# A nanobody against the helices and strand of a GNAT acetyltransferase

The binder covered a largely hydrophobic helix face, a neighbouring β-strand and part of another helix on the target, an acetyltransferase (GNAT) domain-containing protein from Halanaerobium. All structures and binding outcomes described here were computed, not measured at the bench.

Target sequence: MKYQGKGLATEAVTAVLNYLFFDLNKHRVTASVDPDNLKSINLLERLGMRKEAHFKKSVFINGKWKDDIIYAVLKEEWI

Starting nanobody: QVQLVQSGGGLVQAGGSLRLSCAASVRISSLALMGWYRQAPGKQRELVADILNDAIILYADSGKGRFTISRDNAKNTVYLQMNRLKPEDTAVYYCHALYSGPDPSFAWGQGTQVTVSS

Numbering runs sequentially along each chain rather than following an antibody scheme. The nanobody's CDRs and framework lay along the target helix from Leu8 to Leu24, while CDR2 and the adjoining framework paired with the strand from Arg28 to Ser32. Each step altered the parent, meaning the best design up to that point.

## The long helix and the adjacent strand

The first step was Ser100Arg, at a CDR3 position with no steady target contact. Predicted affinity was essentially unchanged, and the parent stayed. The arginine lay against target Leu8 and binder Leu58 reached target Val16, but binder Phe106 lost target Ala15, so gains and losses may have cancelled.

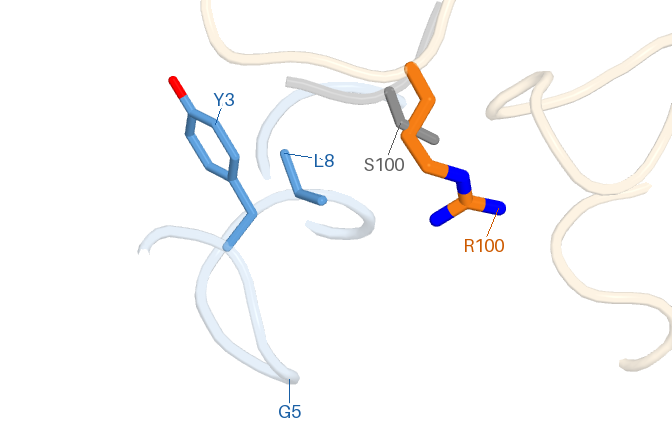
Ser100Arg near target Tyr3, Gly5 and Leu8, with the old side chain gray, the new one orange and target residues blue. Each close-up shows one of several predicted models, with close polar atoms joined by dashes; only those that persist from model to model count as bonds in the text.

Asp50Phe replaced a CDR2 aspartate that only grazed target Val16. The variant was a much poorer predicted binder. It could not be placed reliably on the target, perhaps because the ring needed more room than the site offered.

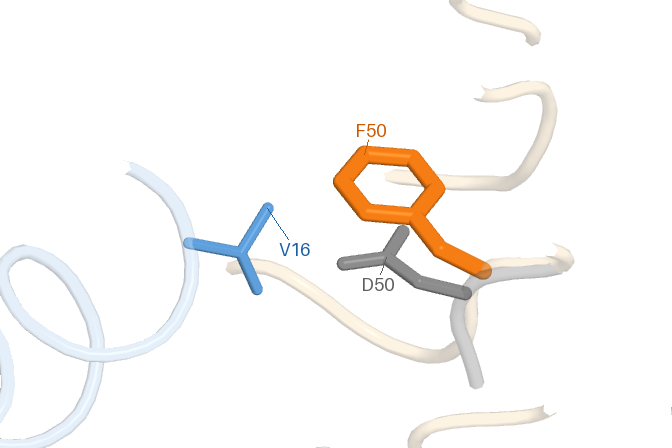
Asp50Phe beside target Val16.

Next came Leu58Tyr in CDR2, where the leucine rested on Ala31 of the target strand. Predicted affinity fell sharply. No dependable binding mode emerged, suggesting that a large ring with a hydroxyl fitted badly between strand and helix.

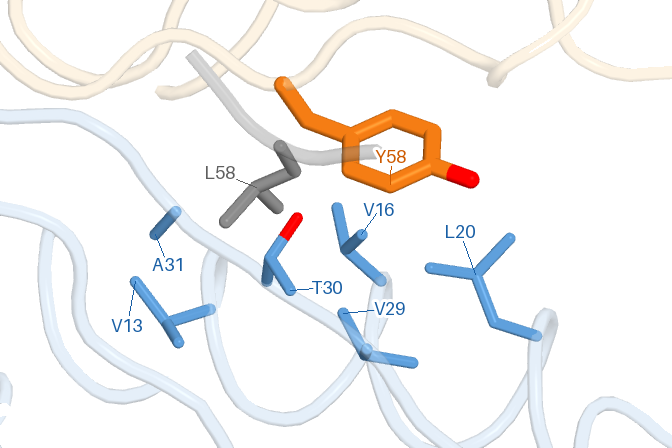
Leu58Tyr among target Val13, Val16, Leu20 and Ala31.

The same change at the Ala31 contact was then combined with Tyr99Trp, at a CDR3 residue lacking steady contacts. This too was predicted to destabilize the complex severely. The placement was again uncertain, and Tyr58 alone could account for that, so little was learned about Trp99.

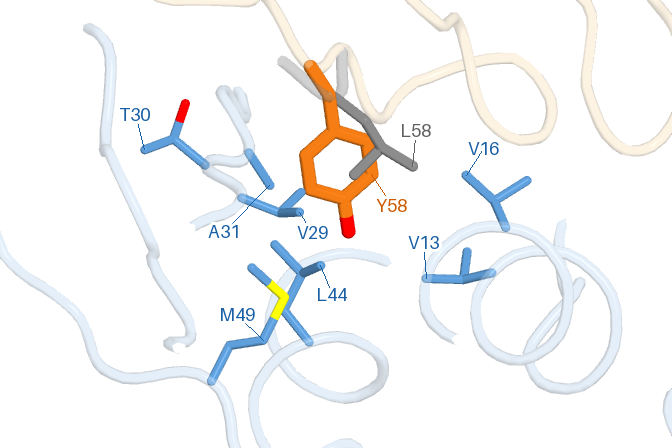
Leu58Tyr laid onto the parent's pose, near target Val16, Ala31 and Leu44.

## Around Leu8, Glu11 and Ala31

Asn53Asp and Pro104Leu arrived together. Asn53 in CDR2 had no steady partner, and Pro104 in CDR3 just brushed target Glu11. The pair gave a better predicted binder and became the parent. Asp53 still made no lasting contact, but Leu104 packed against Glu11, and binder Lys64 gained a salt bridge to target Asp68. Leucine plausibly covered the nonpolar stem of the glutamate, although neither change was tested alone.

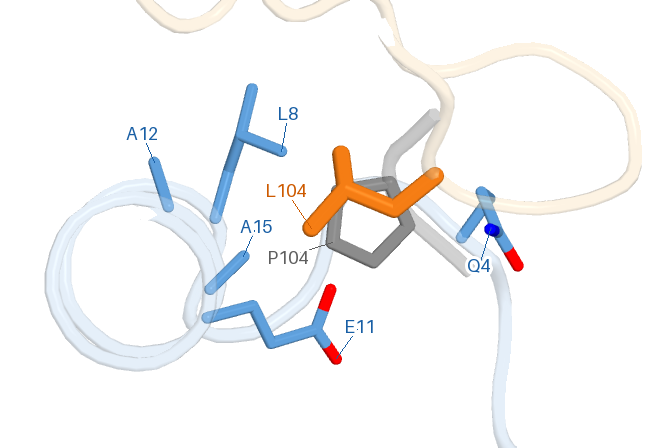
Pro104Leu near target Leu8, Glu11, Ala12 and Ala15.

Leu104Val shortened the side chain now lying on target Glu11. Predicted affinity was lower, so leucine stayed. Valine only skimmed Glu11 and Ala15, which suggested that this position needed reach as well as hydrophobicity.

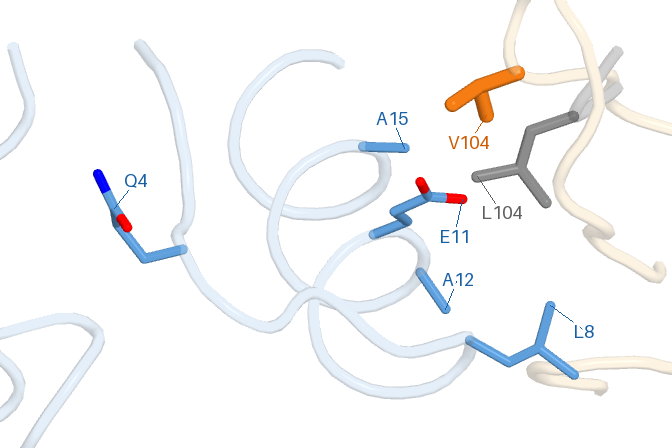
Leu104Val near target Glu11, Ala12 and Ala15.

Leu58Pro returned to the residue seated on target Ala31. It made a far poorer predicted binder. The complex had no trustworthy arrangement. Proline lacks an amide hydrogen and constrains the backbone, so it probably distorted the segment that paired with the target strand.

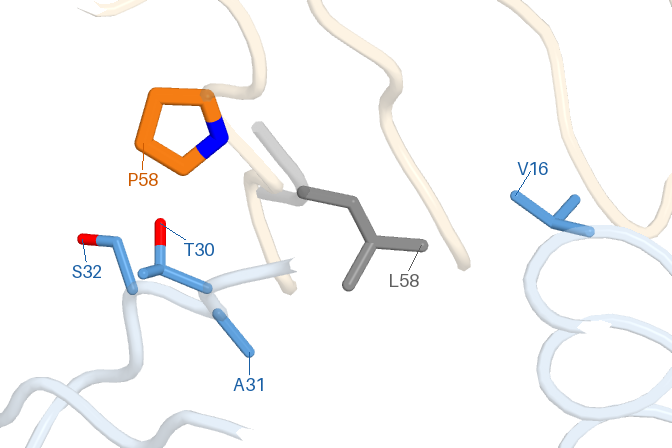
Leu58Pro laid onto the parent's pose, near target Val16, Thr30, Ala31 and Ser32.

The next step joined Ala32Leu in CDR1 with Ser100Trp. Binder Ala32 packed on target Leu8, while Ser100 lightly touched Gln4 and Leu8. The changes were predicted to stabilize the complex, and both were carried forward. Leu32 spanned target Leu8 and Ala12, Trp100 lay on Leu8, and binder Leu104 picked up Ala15. Burying more of the helix was the likely benefit, though the credit could not be divided.

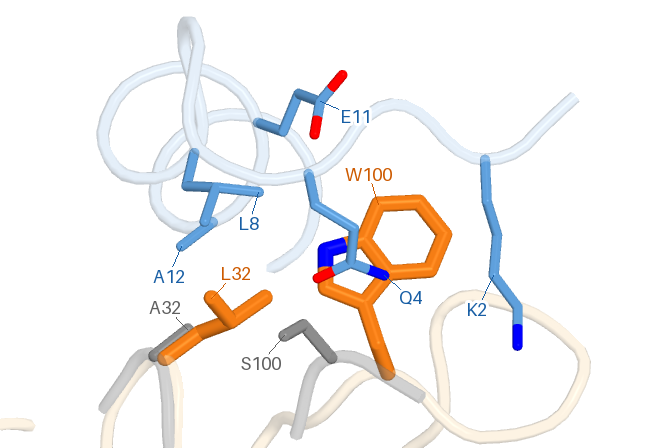
Ala32Leu and Ser100Trp near target Gln4, Leu8, Glu11 and Ala12.

Trp100Phe altered the ring on target Leu8, and was accompanied by Pro102Glu at a CDR3 position without steady contacts. Predicted affinity was much lower. Phe100 sat on target Tyr3 instead, and Glu102 found no partner. The move off Leu8, a loop freed from proline's constraint, or an added negative charge near target Glu11 could each have contributed.

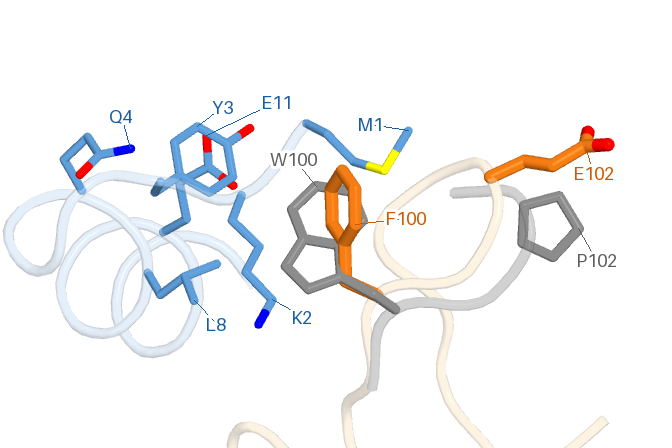
Trp100Phe and Pro102Glu near target Tyr3, Gln4, Leu8 and Glu11.

## CDR2 and the Ser40 helix

Asp50Val and Ala55Tyr changed two lightly engaged CDR2 residues: Asp50 grazed target Val16, and Ala55 skirted Ser32 to Asp34, Asn37 and Ser40. The result was a much poorer predicted binder. Val50 held no steady contact, while Tyr55 made a backbone hydrogen bond to target Asn37 and packed on Lys39. The nanobody shifted, gaining contacts at target Ala9, Ser40 and Leu43 but losing packing at Ala12, Leu24 and Leu44. The new contacts apparently did not make up for the old seating.

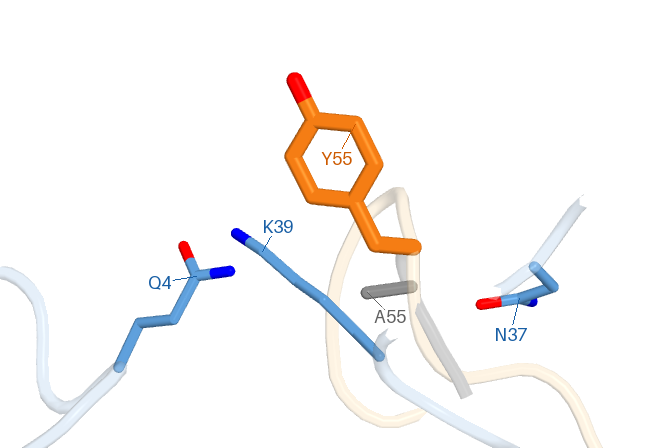
Ala55Tyr near target Asn37 and Lys39, with the parent laid onto the new pose.

Ile56Ser replaced the CDR2 side chain wedged against target Ser40 and Leu44. It was predicted to destabilize the complex strongly. No convincing pose remained, probably because a small polar group could not fill that mostly hydrophobic site.

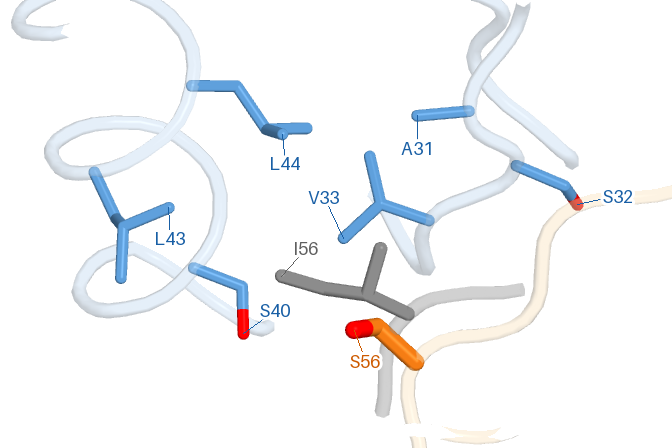
Ile56Ser laid onto the parent's pose, near target Val33, Ser40, Leu43 and Leu44.

Its neighbour was changed by Ile57Gln, at a residue whose main chain hydrogen-bonded to that of target Ser32. Predicted affinity dropped steeply. Gln57 lost the bond and merely brushed target Asn37 and Ser40, and packing on Leu24 and Lys26 also disappeared. Glutamine has the same backbone groups, so the effect was presumably indirect: β-branched isoleucine may have helped keep the strand extended.

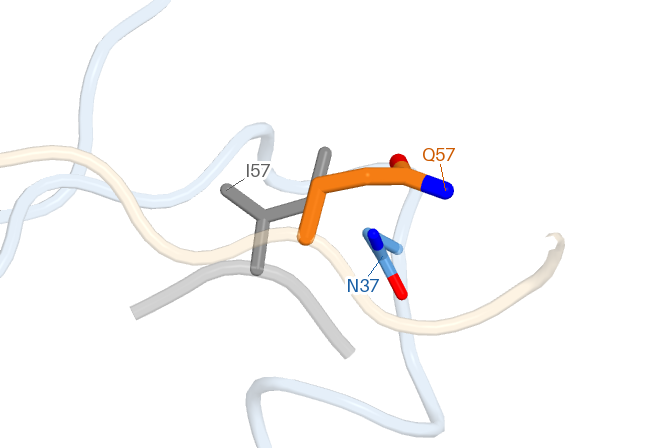
Ile57Gln near target Asn37, with the parent laid onto the new pose.

Leu32Gly and Leu58Gln removed two leucines, the first on target Leu8 and Ala12, the second on Val16 and Ala31. This was a far poorer predicted binder. Its position on the target was unresolved. Glycine offers no side chain and glutamine is costly to bury, so either could have been responsible.

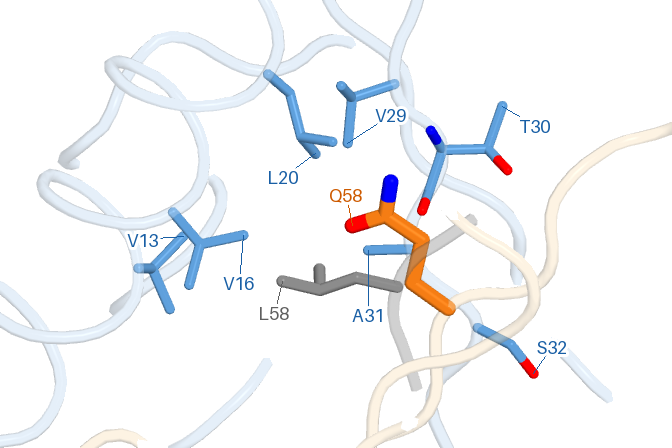
Leu58Gln laid onto the parent's pose, near target Val13, Val16, Leu20 and Ala31.

## The CDR3 and CDR2 flanks of the helix

In CDR3, Gly101Arg changed a residue without steady contacts, and Leu104Asp one that now packed on target Ala15. Predicted affinity was far lower. Neither new side chain engaged the target. Binder Phe106 took up Ala15, but framework Asp61 lost its packing on target Lys26 and its hydrogen bonds to His27 and Arg28. Aspartate probably suited neither the nonpolar patch nor nearby Glu11, though Arg101 may have shared the blame.

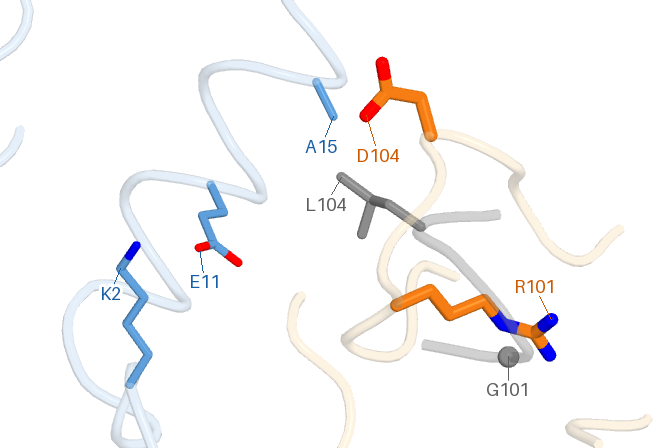
Gly101Arg and Leu104Asp near target Lys2, Glu11 and Ala15.

Asp50Phe was then paired with Ile56Leu, altering the slight contact with target Val16 and the packing on Ser40 and Leu44. The combination was predicted to destabilize the complex greatly. Phe50 did pack on target Val13 and Val16, and Leu56 on Lys39 and Ser40, but the binder moved. Despite new contacts at target Ala9, Lys26 and Leu44, it lost the Ser32 backbone bond and packing at Ala12 and Leu24. The ring may have been accommodated at the expense of strand pairing.

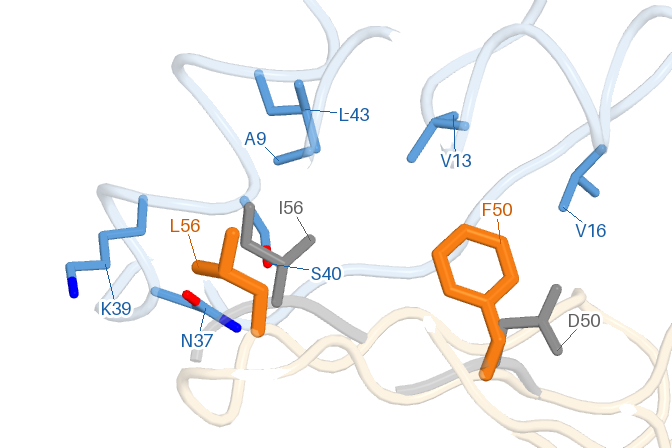
Asp50Phe and Ile56Leu near target Val13, Val16, Lys39 and Ser40, with the parent laid onto the new pose.

Ile56Gln and Tyr59Asp changed the residue on target Ser40 and Leu44 and the one pairing its backbone with Thr30. They yielded a much poorer predicted binder. No reliable complex was found. Polarity at 56 was a plausible cause, as with serine, but aspartate also tends to disfavor strands.

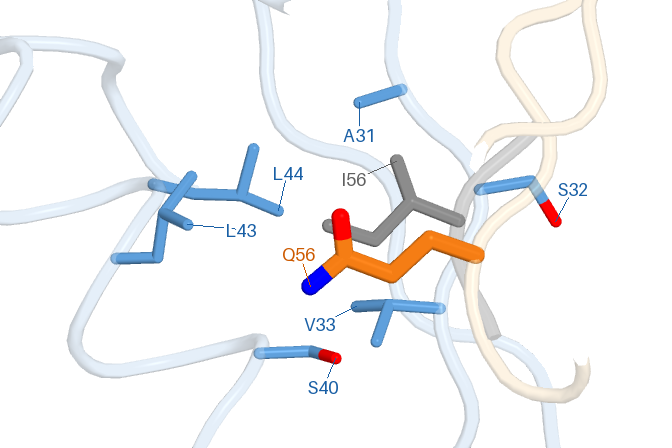
Ile56Gln laid onto the parent's pose, near target Val33, Ser40, Leu43 and Leu44.

Trp100Arg exchanged the ring on target Leu8 for a long, positively charged side chain. Predicted affinity was higher, and the change was kept. Arg100 formed a salt bridge with target Glu11, which apparently outweighed the loss of the ring's packing and of binder Leu104's contact with Ala15. Arginine had made no such bridge in the first step, so the intervening changes may have helped position it.

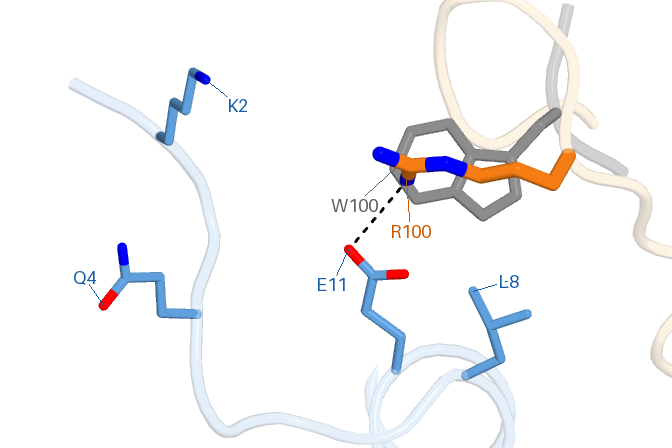
Trp100Arg near target Gln4, Leu8 and Glu11.

## What this target wants

The best design carried Ala32Leu, Asn53Asp, Ser100Arg and Pro104Leu. It was a far better predicted binder than the starting nanobody, with a confidently modelled interface.

Final nanobody: QVQLVQSGGGLVQAGGSLRLSCAASVRISSLLLMGWYRQAPGKQRELVADILDDAIILYADSGKGRFTISRDNAKNTVYLQMNRLKPEDTAVYYCHALYRGPDLSFAWGQGTQVTVSS

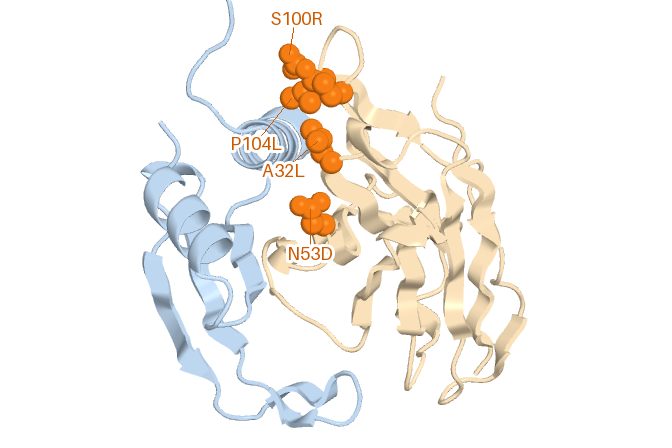
The final complex, with the target pale blue, the binder pale orange and side chains that differ from the start as orange spheres.

The predictions favored hydrophobic cover along the long helix. Binder Leu32, Leu33, Leu52 and Leu98 covered target Leu8, Ala9, Ala12 and Val16, while Tyr37, Leu47, Phe106 and Trp108 covered Tyr19, Leu20 and Leu24. Most of these were never varied, so their importance was inferred from contacts. At target Glu11, the preferred arrangement was a positive charge from Arg100 with Leu104 packed alongside, and shorter or acidic residues at 104 fared worse.

They also favored an intact strand pairing, from binder Ile57, Tyr59 and Asp61 to target Ser32, Thr30 and Arg28. This went with medium-sized aliphatic side chains: Ile56 against target Ser40 and Leu44, and Leu58 against Val16 and Ala31. The things to avoid were polar residues at 56 or 57, tyrosine or proline at 58, phenylalanine at 50, and new contacts that came with displacing the nanobody from the strand and helix.